Side-chain swaps in a minibinder against MbtK

The target is the lysine N-acyltransferase MbtK from Bacillaceae.

Target sequence: MPEIISFRNMTLEDLPLMEKWLQSPQVYEFYGGKPMEPDNVQKKYRPRILDSHPVRPFIFRYNSKPAGFLQKYEIEKKTAAEWGFAEEKSVYGIDCFIGEPQLFNKGIGTKMVKEFIKKIIHEDAPDFILLDPSKTNKRAIRCYEKAGFKVRCELDEGTSLLMEYNCSFILDSHSV

Starting binder: MRLELLEFYENEVKRAYLFRLDDGRLVEAIRYHGENIIYAVFDGEFFAFDPAESFPDSEIARIYRQFLEEYER

Here is the predicted structure of the unmutated complex.
């Protein structure tokens, strides 16, 4: 009922929670495909927390409690060009999951994605934000469609979708 | 607590405010035109508040309610 939604930088104190989440079948099925061992969680996320890493990790909080994970990164110009984006466009990618199964199927994932988009627009002002879910992840695809993403193309030999959010829809009051 | 307005910015898409609290910490508040959600950046965290909802008492919730009362009814 009261629904405070927020995002903060991931810290080292979050690593035990990431370890728990990435061992949950409902999470890893669509995030890595298999459980991640705690040592590998440490190796992967410590540099992203502590260093100037291009992939920036965040914790989604729901009613002041950690409830999910997100990360953002700028898409390299070469890759963006391969996907048909003009050179002058700024393109970001995100990955995310809800880590607590009791929060599934309640519209919370859609709220998380919608509001994280606003955070990115506020901070980075990109032209586009992208997601690339597996085609079999029907829950995520529907979530992203409700958040305003649409399919641009297929990736990974047709096993994933590239979905995009056009940030100019928020800013362009003169669209015809 | 008090919200000392340091900066205000408005363009065709949003209004944005920068406040200083009594203890020197900064709060940014943003509202997009045509939308009800109020965003706040405080203490390194990005918050989203729907004015149609009520929230448990907390420092950020008190800042949000004071902001609504004084600036964004």
């Amino acid at each position: 009922m009261p629904e405070i939604i927020s995002f903060r930088n991931m810290t080292l104190e979050d690593l035990p929670l990431m370890e728990k989440w990435l061992q949950s079948p409902q999470v890893y099925e669509f995030y890595g495909g298999k459980p991640m061992e705690p040592d590998n969680v440490q190796k992967k996320y410590r540099p992203r927390i502590l260093d100037s890493h291009p992939v920036r990790p965040f914790i989604f909080r729901y009613n002041s409690k950690p409830a999910g994970f997100l990360q953002k990164y700028e898409i390299e110009k070469k890759t963006a060009a391969e996907w048909g984006f003009a050179e002058e466009k700024s393109v970001y990618g995100i990955d995310c999951f809800i880590g607590e199964p009791q929060l599934f199927n309640k519209g919370i994932g859609t709220k998380m994605v919608k509001e994280f988009i606003k955070k990115i627009i506020h901070e980075d002002a990109p032209d586009f934000i992208l997601l690339d879910p597996s085609k079999t992840n029907k829950r995520a695809i529907r979530c992203y469609e409700k958040a305003g993403f649409k399919v641009r193309c297929e990736l990974d030999e047709g096993t994933s979708l590239l979905m995009e959010y056009n940030c100019s829809f928020i800013l362009d009051s003169h669209s015809v | 607590m008090r919200l000392e307005l340091l900066e205000f910015y408005e363009n065709e898409v949003k209004r944005a405010y920068l406040f200083r609290l009594d203890d020197g910490r900064l709060v940014e508040a943003i509202r997009y035109h045509g939308e009800n959600i109020i965003y706040a950046v405080f203490d390194g965290e990005f918050f989203a508040f729907d004015p149609a909802e009520s929230f448990p008492d907390s420092e950020i919730a008190r800042i949000y309610r004071q902001f609504l009362e004084e600036y964004e009814r």

All structures and binding effects here are model predictions, so experiments might show something different.

1. Problem: Our parent, the best design so far, is the starting binder. Its strand residue F46 lies against target K118, K119 and H122 and makes a backbone hydrogen bond to target F7. What follows from F to R at position 46? Solution: A large predicted loss. The variant cannot be placed reliably on the target. Arginine probably suffers both from lacking the ring and from bringing positive charge toward the lysines.

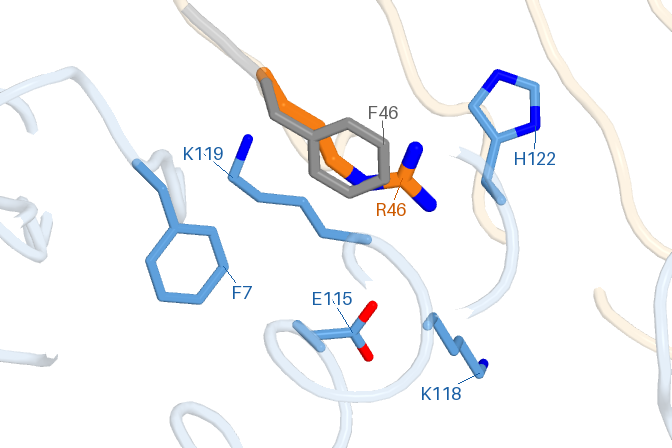
F to R at position 46, with the old side chain gray, the new one orange, and target F7, E115, K118, K119 and H122 blue. Here and below, any dashes link polar atoms that lie close in one sampled model; the text goes by what most predictions agree on, which may be fewer bonds.

2. Problem: Next along the strand, binder F47 rests against target S6. How does L in place of F at position 47 fare? Solution: The predicted loss is large, and the parent stays. Leucine still touches S6, while binder F55 leaves target E3 and binder F46 gains target F7. The aromatic shape may matter, but these contacts hardly explain so large an effect.

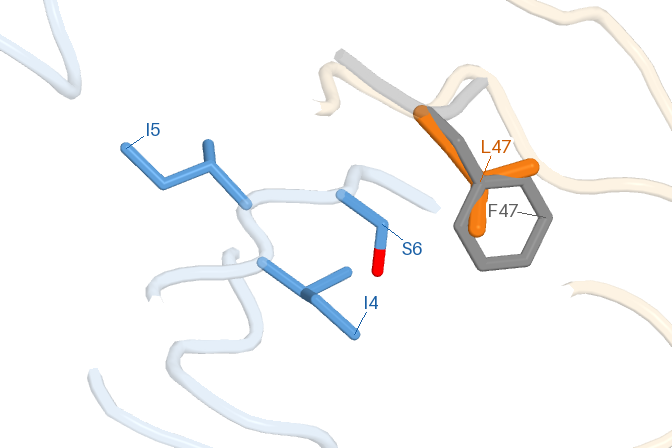
F to L at position 47, beside target I4, I5 and S6.

3. Problem: On another strand, binder E28 hydrogen-bonds to target H122. What does E to R at position 28 do? Solution: It brings a predicted loss and is dropped. Arginine finds no lasting partner, plausibly because it cannot accept a hydrogen bond from histidine as glutamate can.

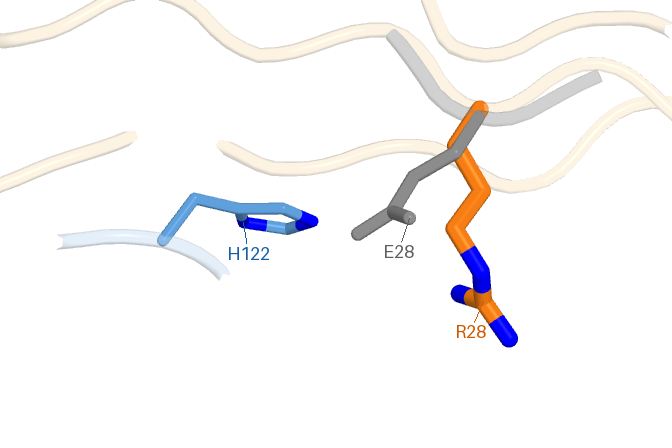
E to R at position 28, near target H122.

4. Problem: Binder loop residue V13 touches target L171. What about V to E at position 13? Solution: The prediction is essentially unchanged, so we keep valine. Glutamate loses L171, and binder Y39 loses its hydrogen bond to target K118, among other shifts. The hydrophobic contact at position 13 seems to contribute little.

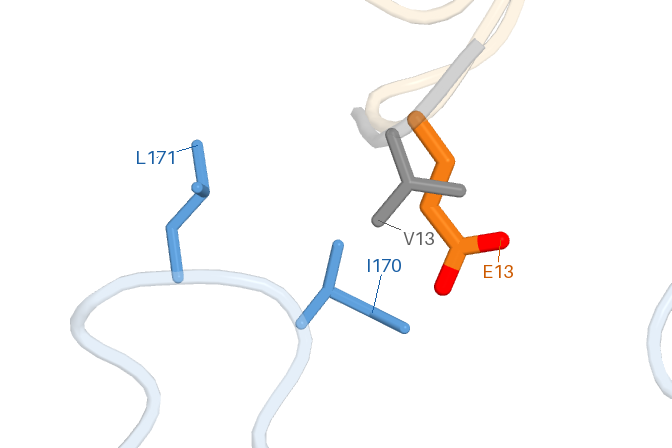
V to E at position 13, with target I170 and L171.

5. Problem: At the same spot beside target L171, what comes of V to H at position 13? Solution: Neither a predicted gain nor a loss, and valine stays. Histidine preserves the L171 contact. Since keeping and losing it give similar results, this position appears tolerant.

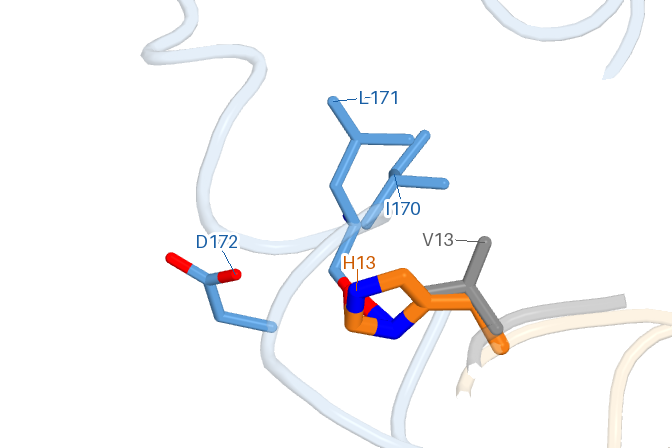
V to H at position 13, with target I170, L171 and D172.

6. Problem: Binder S58, in a loop, only grazes target I4. Does S to H at position 58 matter? Solution: The variant is predicted to be level with the parent and is set aside. Histidine settles against I4, but that extra contact apparently offers no net benefit.

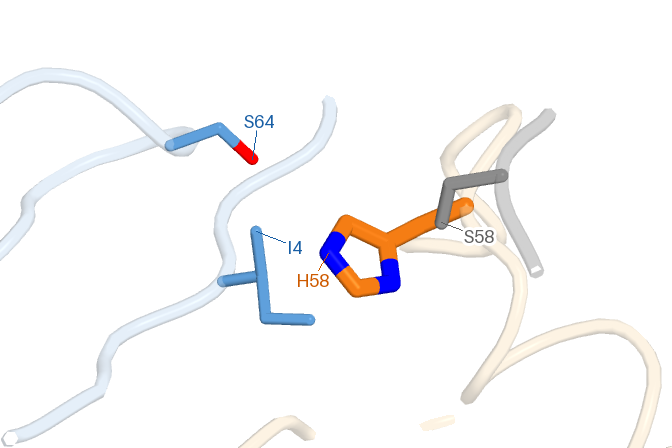
S to H at position 58, near target I4 and S64.

7. Problem: Binder strand residue E45 hydrogen-bonds to target S6, touches target R8 and forms a salt bridge with target R61. What happens with E to L at position 45? Solution: A large predicted loss rules out the swap. Leucine lies against both arginines but can form neither the salt bridge nor the side-chain hydrogen bond, which likely accounts for the cost.

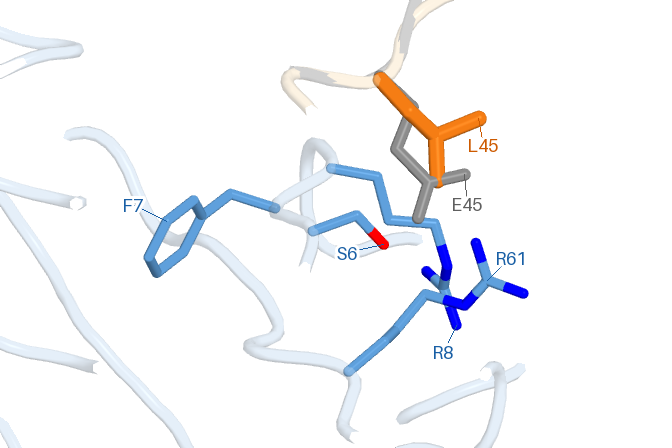
E to L at position 45, facing target S6, F7, R8 and R61.

8. Problem: Farther along that strand, binder F49 meets target I4. How does F to W at position 49 compare? Solution: The prediction hardly moves, and phenylalanine remains. Tryptophan also meets I4, suggesting room for a larger ring but no reward for it.

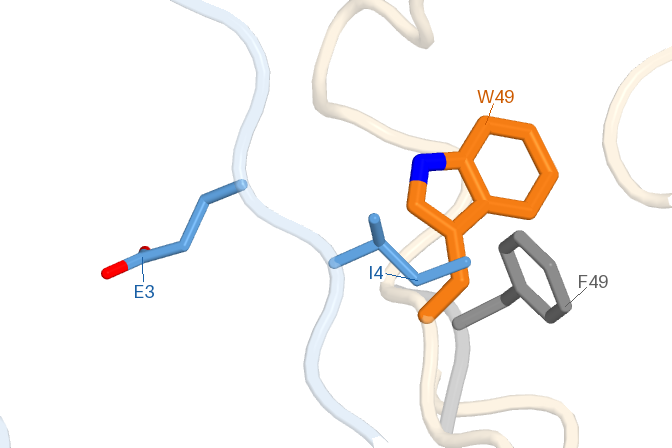
F to W at position 49, beside target E3 and I4.

9. Problem: L68, in the binder's helix, has no persistent contact with the target. What would you expect from L to I at position 68? Solution: No appreciable change is predicted, so the parent stands. Isoleucine also stays clear of the target, and presumably serves the helix about as well.

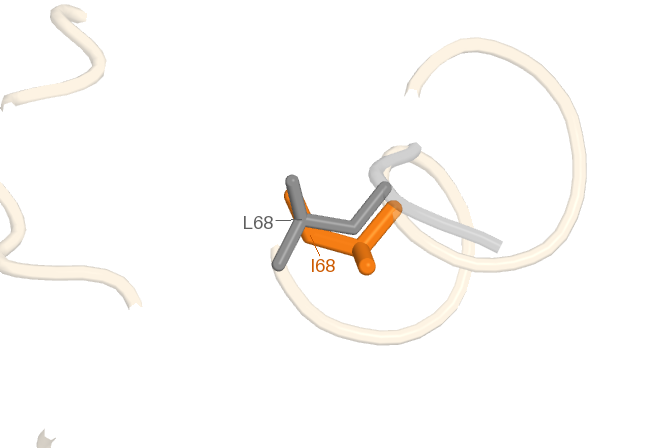
L to I at position 68, with no target residue close enough to draw.

10. Problem: Return to binder F46, nestled against target K118, K119 and H122. Where does F to H at position 46 lead? Solution: To a large predicted loss, so phenylalanine stays. Histidine holds the backbone bond to target F7, but of those helix residues it touches only K119. Binder E28 and I30 also lose target H122. Together with the arginine variant, this suggests that the site favors a hydrophobic ring over a polar side chain.

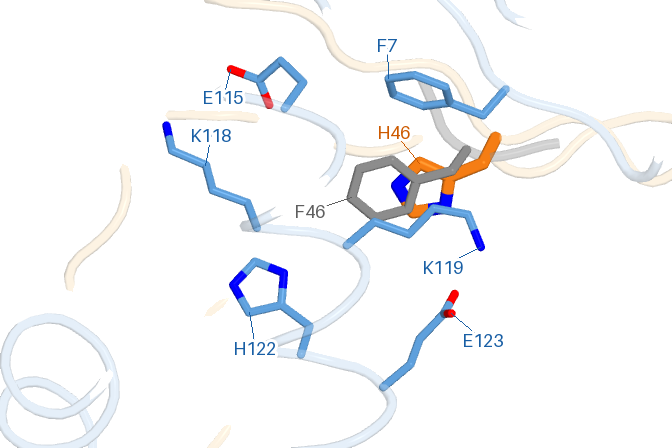
F to H at position 46, among target F7, K118, K119 and H122.

11. Problem: Binder loop residue E53 sits near target E3, which is also negative. What is the effect of E to K at position 53? Solution: A predicted gain makes this variant the new parent. Lysine rests against E3, although it is also near the positive target K111. Relief of the repulsion between glutamates probably outweighs that drawback.

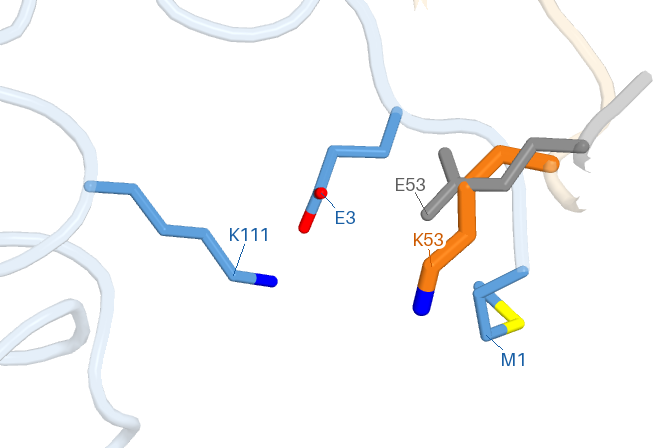
E to K at position 53, with target M1, E3 and K111.

12. Problem: In the parent carrying K53, binder E45 still bonds to target S6 and R61, and touches target F7 and R8. What about E to M at position 45? Solution: The variant shows a predicted loss and is discarded. Methionine, like leucine, contacts R8 and R61 without the polar bonds. New contacts elsewhere, with target D172 and V176, apparently cannot compensate.

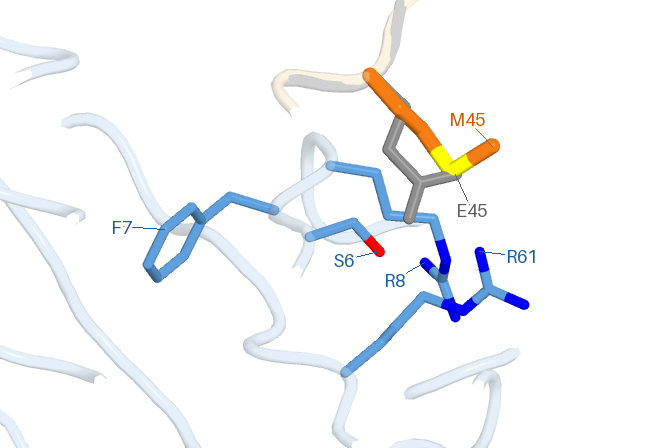
E to M at position 45, facing target S6, F7, R8 and R61.

13. Problem: Binder strand residue V41 just brushes target H122. What does V to I at position 41 bring? Solution: A predicted draw, leaving valine in place. Isoleucine reaches H122 while binder F46 loses touch with it, so one contact may simply replace another.

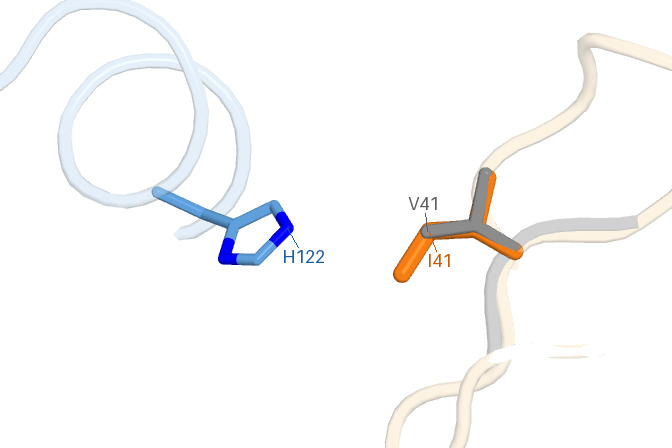
V to I at position 41, beside target H122.

14. Problem: Binder loop residue P56 lies against target P2, I4 and N63. How does P to H at position 56 turn out? Solution: Predicted binding is much the same, and proline is retained. Histidine keeps P2 and N63 but gives up I4, so that particular contact seems dispensable.

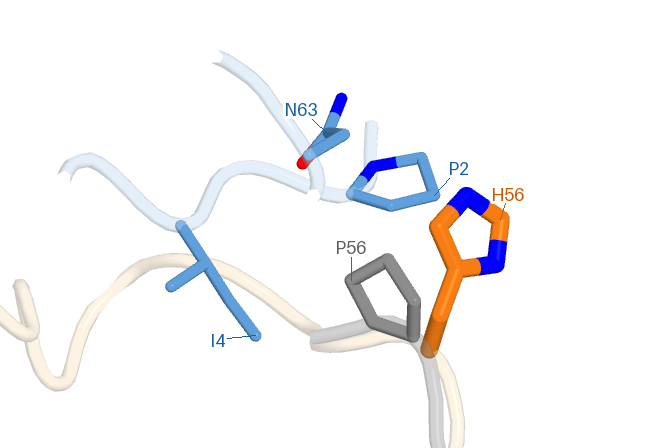
P to H at position 56, with target P2, I4 and N63.

15. Problem: In the same loop, binder F55 contacts target E3 and I4. What results from F to M at position 55? Solution: The swap yields a predicted gain and is kept. Methionine retains I4 and releases E3, which now forms a salt bridge with binder K53. Binder I60 and Y64 also reach I4. The slimmer, more flexible side chain may let its neighbors settle closer.

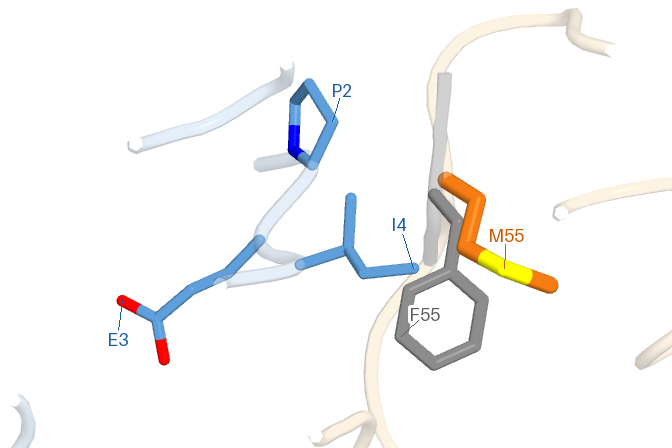
F to M at position 55, near target P2, E3 and I4.

The best design overall carries E to K at position 53 and F to M at position 55. It shows a large predicted gain over the start, and its interface is modelled with confidence.

Final binder: MRLELLEFYENEVKRAYLFRLDDGRLVEAIRYHGENIIYAVFDGEFFAFDPAKSMPDSEIARIYRQFLEEYER

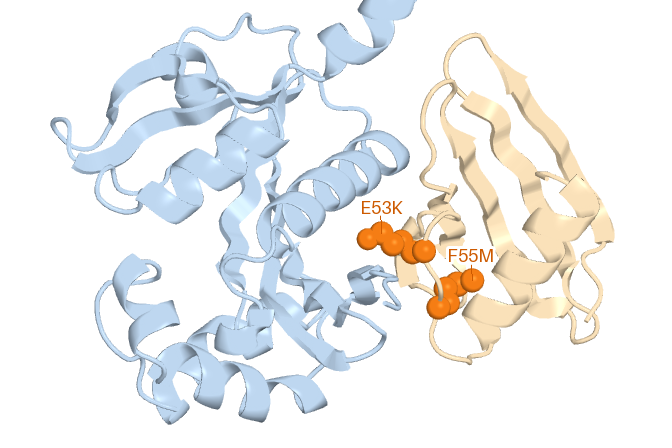
The final complex, with the target pale blue, the binder pale orange, and the changed side chains K53 and M55 as orange spheres.

What, then, does MbtK want from a binder? The predictions favor a strand that pairs with the target's own, through backbone bonds from binder F46 and A48 to target F7 and I5. Along it they favor glutamate at position 45, for target S6 and R61, and phenylalanine at positions 46 and 47. Facing the target's helix, they favor a hydrogen-bond acceptor at position 28 for target H122. Binder I30, Y32, E35 and Y39 also engage that helix, though no variant tests them.

Near target E3 and I4, the preference is for a positive lysine at position 53 and a flexible, hydrophobic methionine at position 55. Binder positions 13, 41, 49, 56, 58 and 68 tolerate the swaps tried without clear benefit. The predictions argue against hydrophobic replacements at 45, polar or positive ones at 46, leucine at 47, arginine at 28, and a negative charge beside target E3.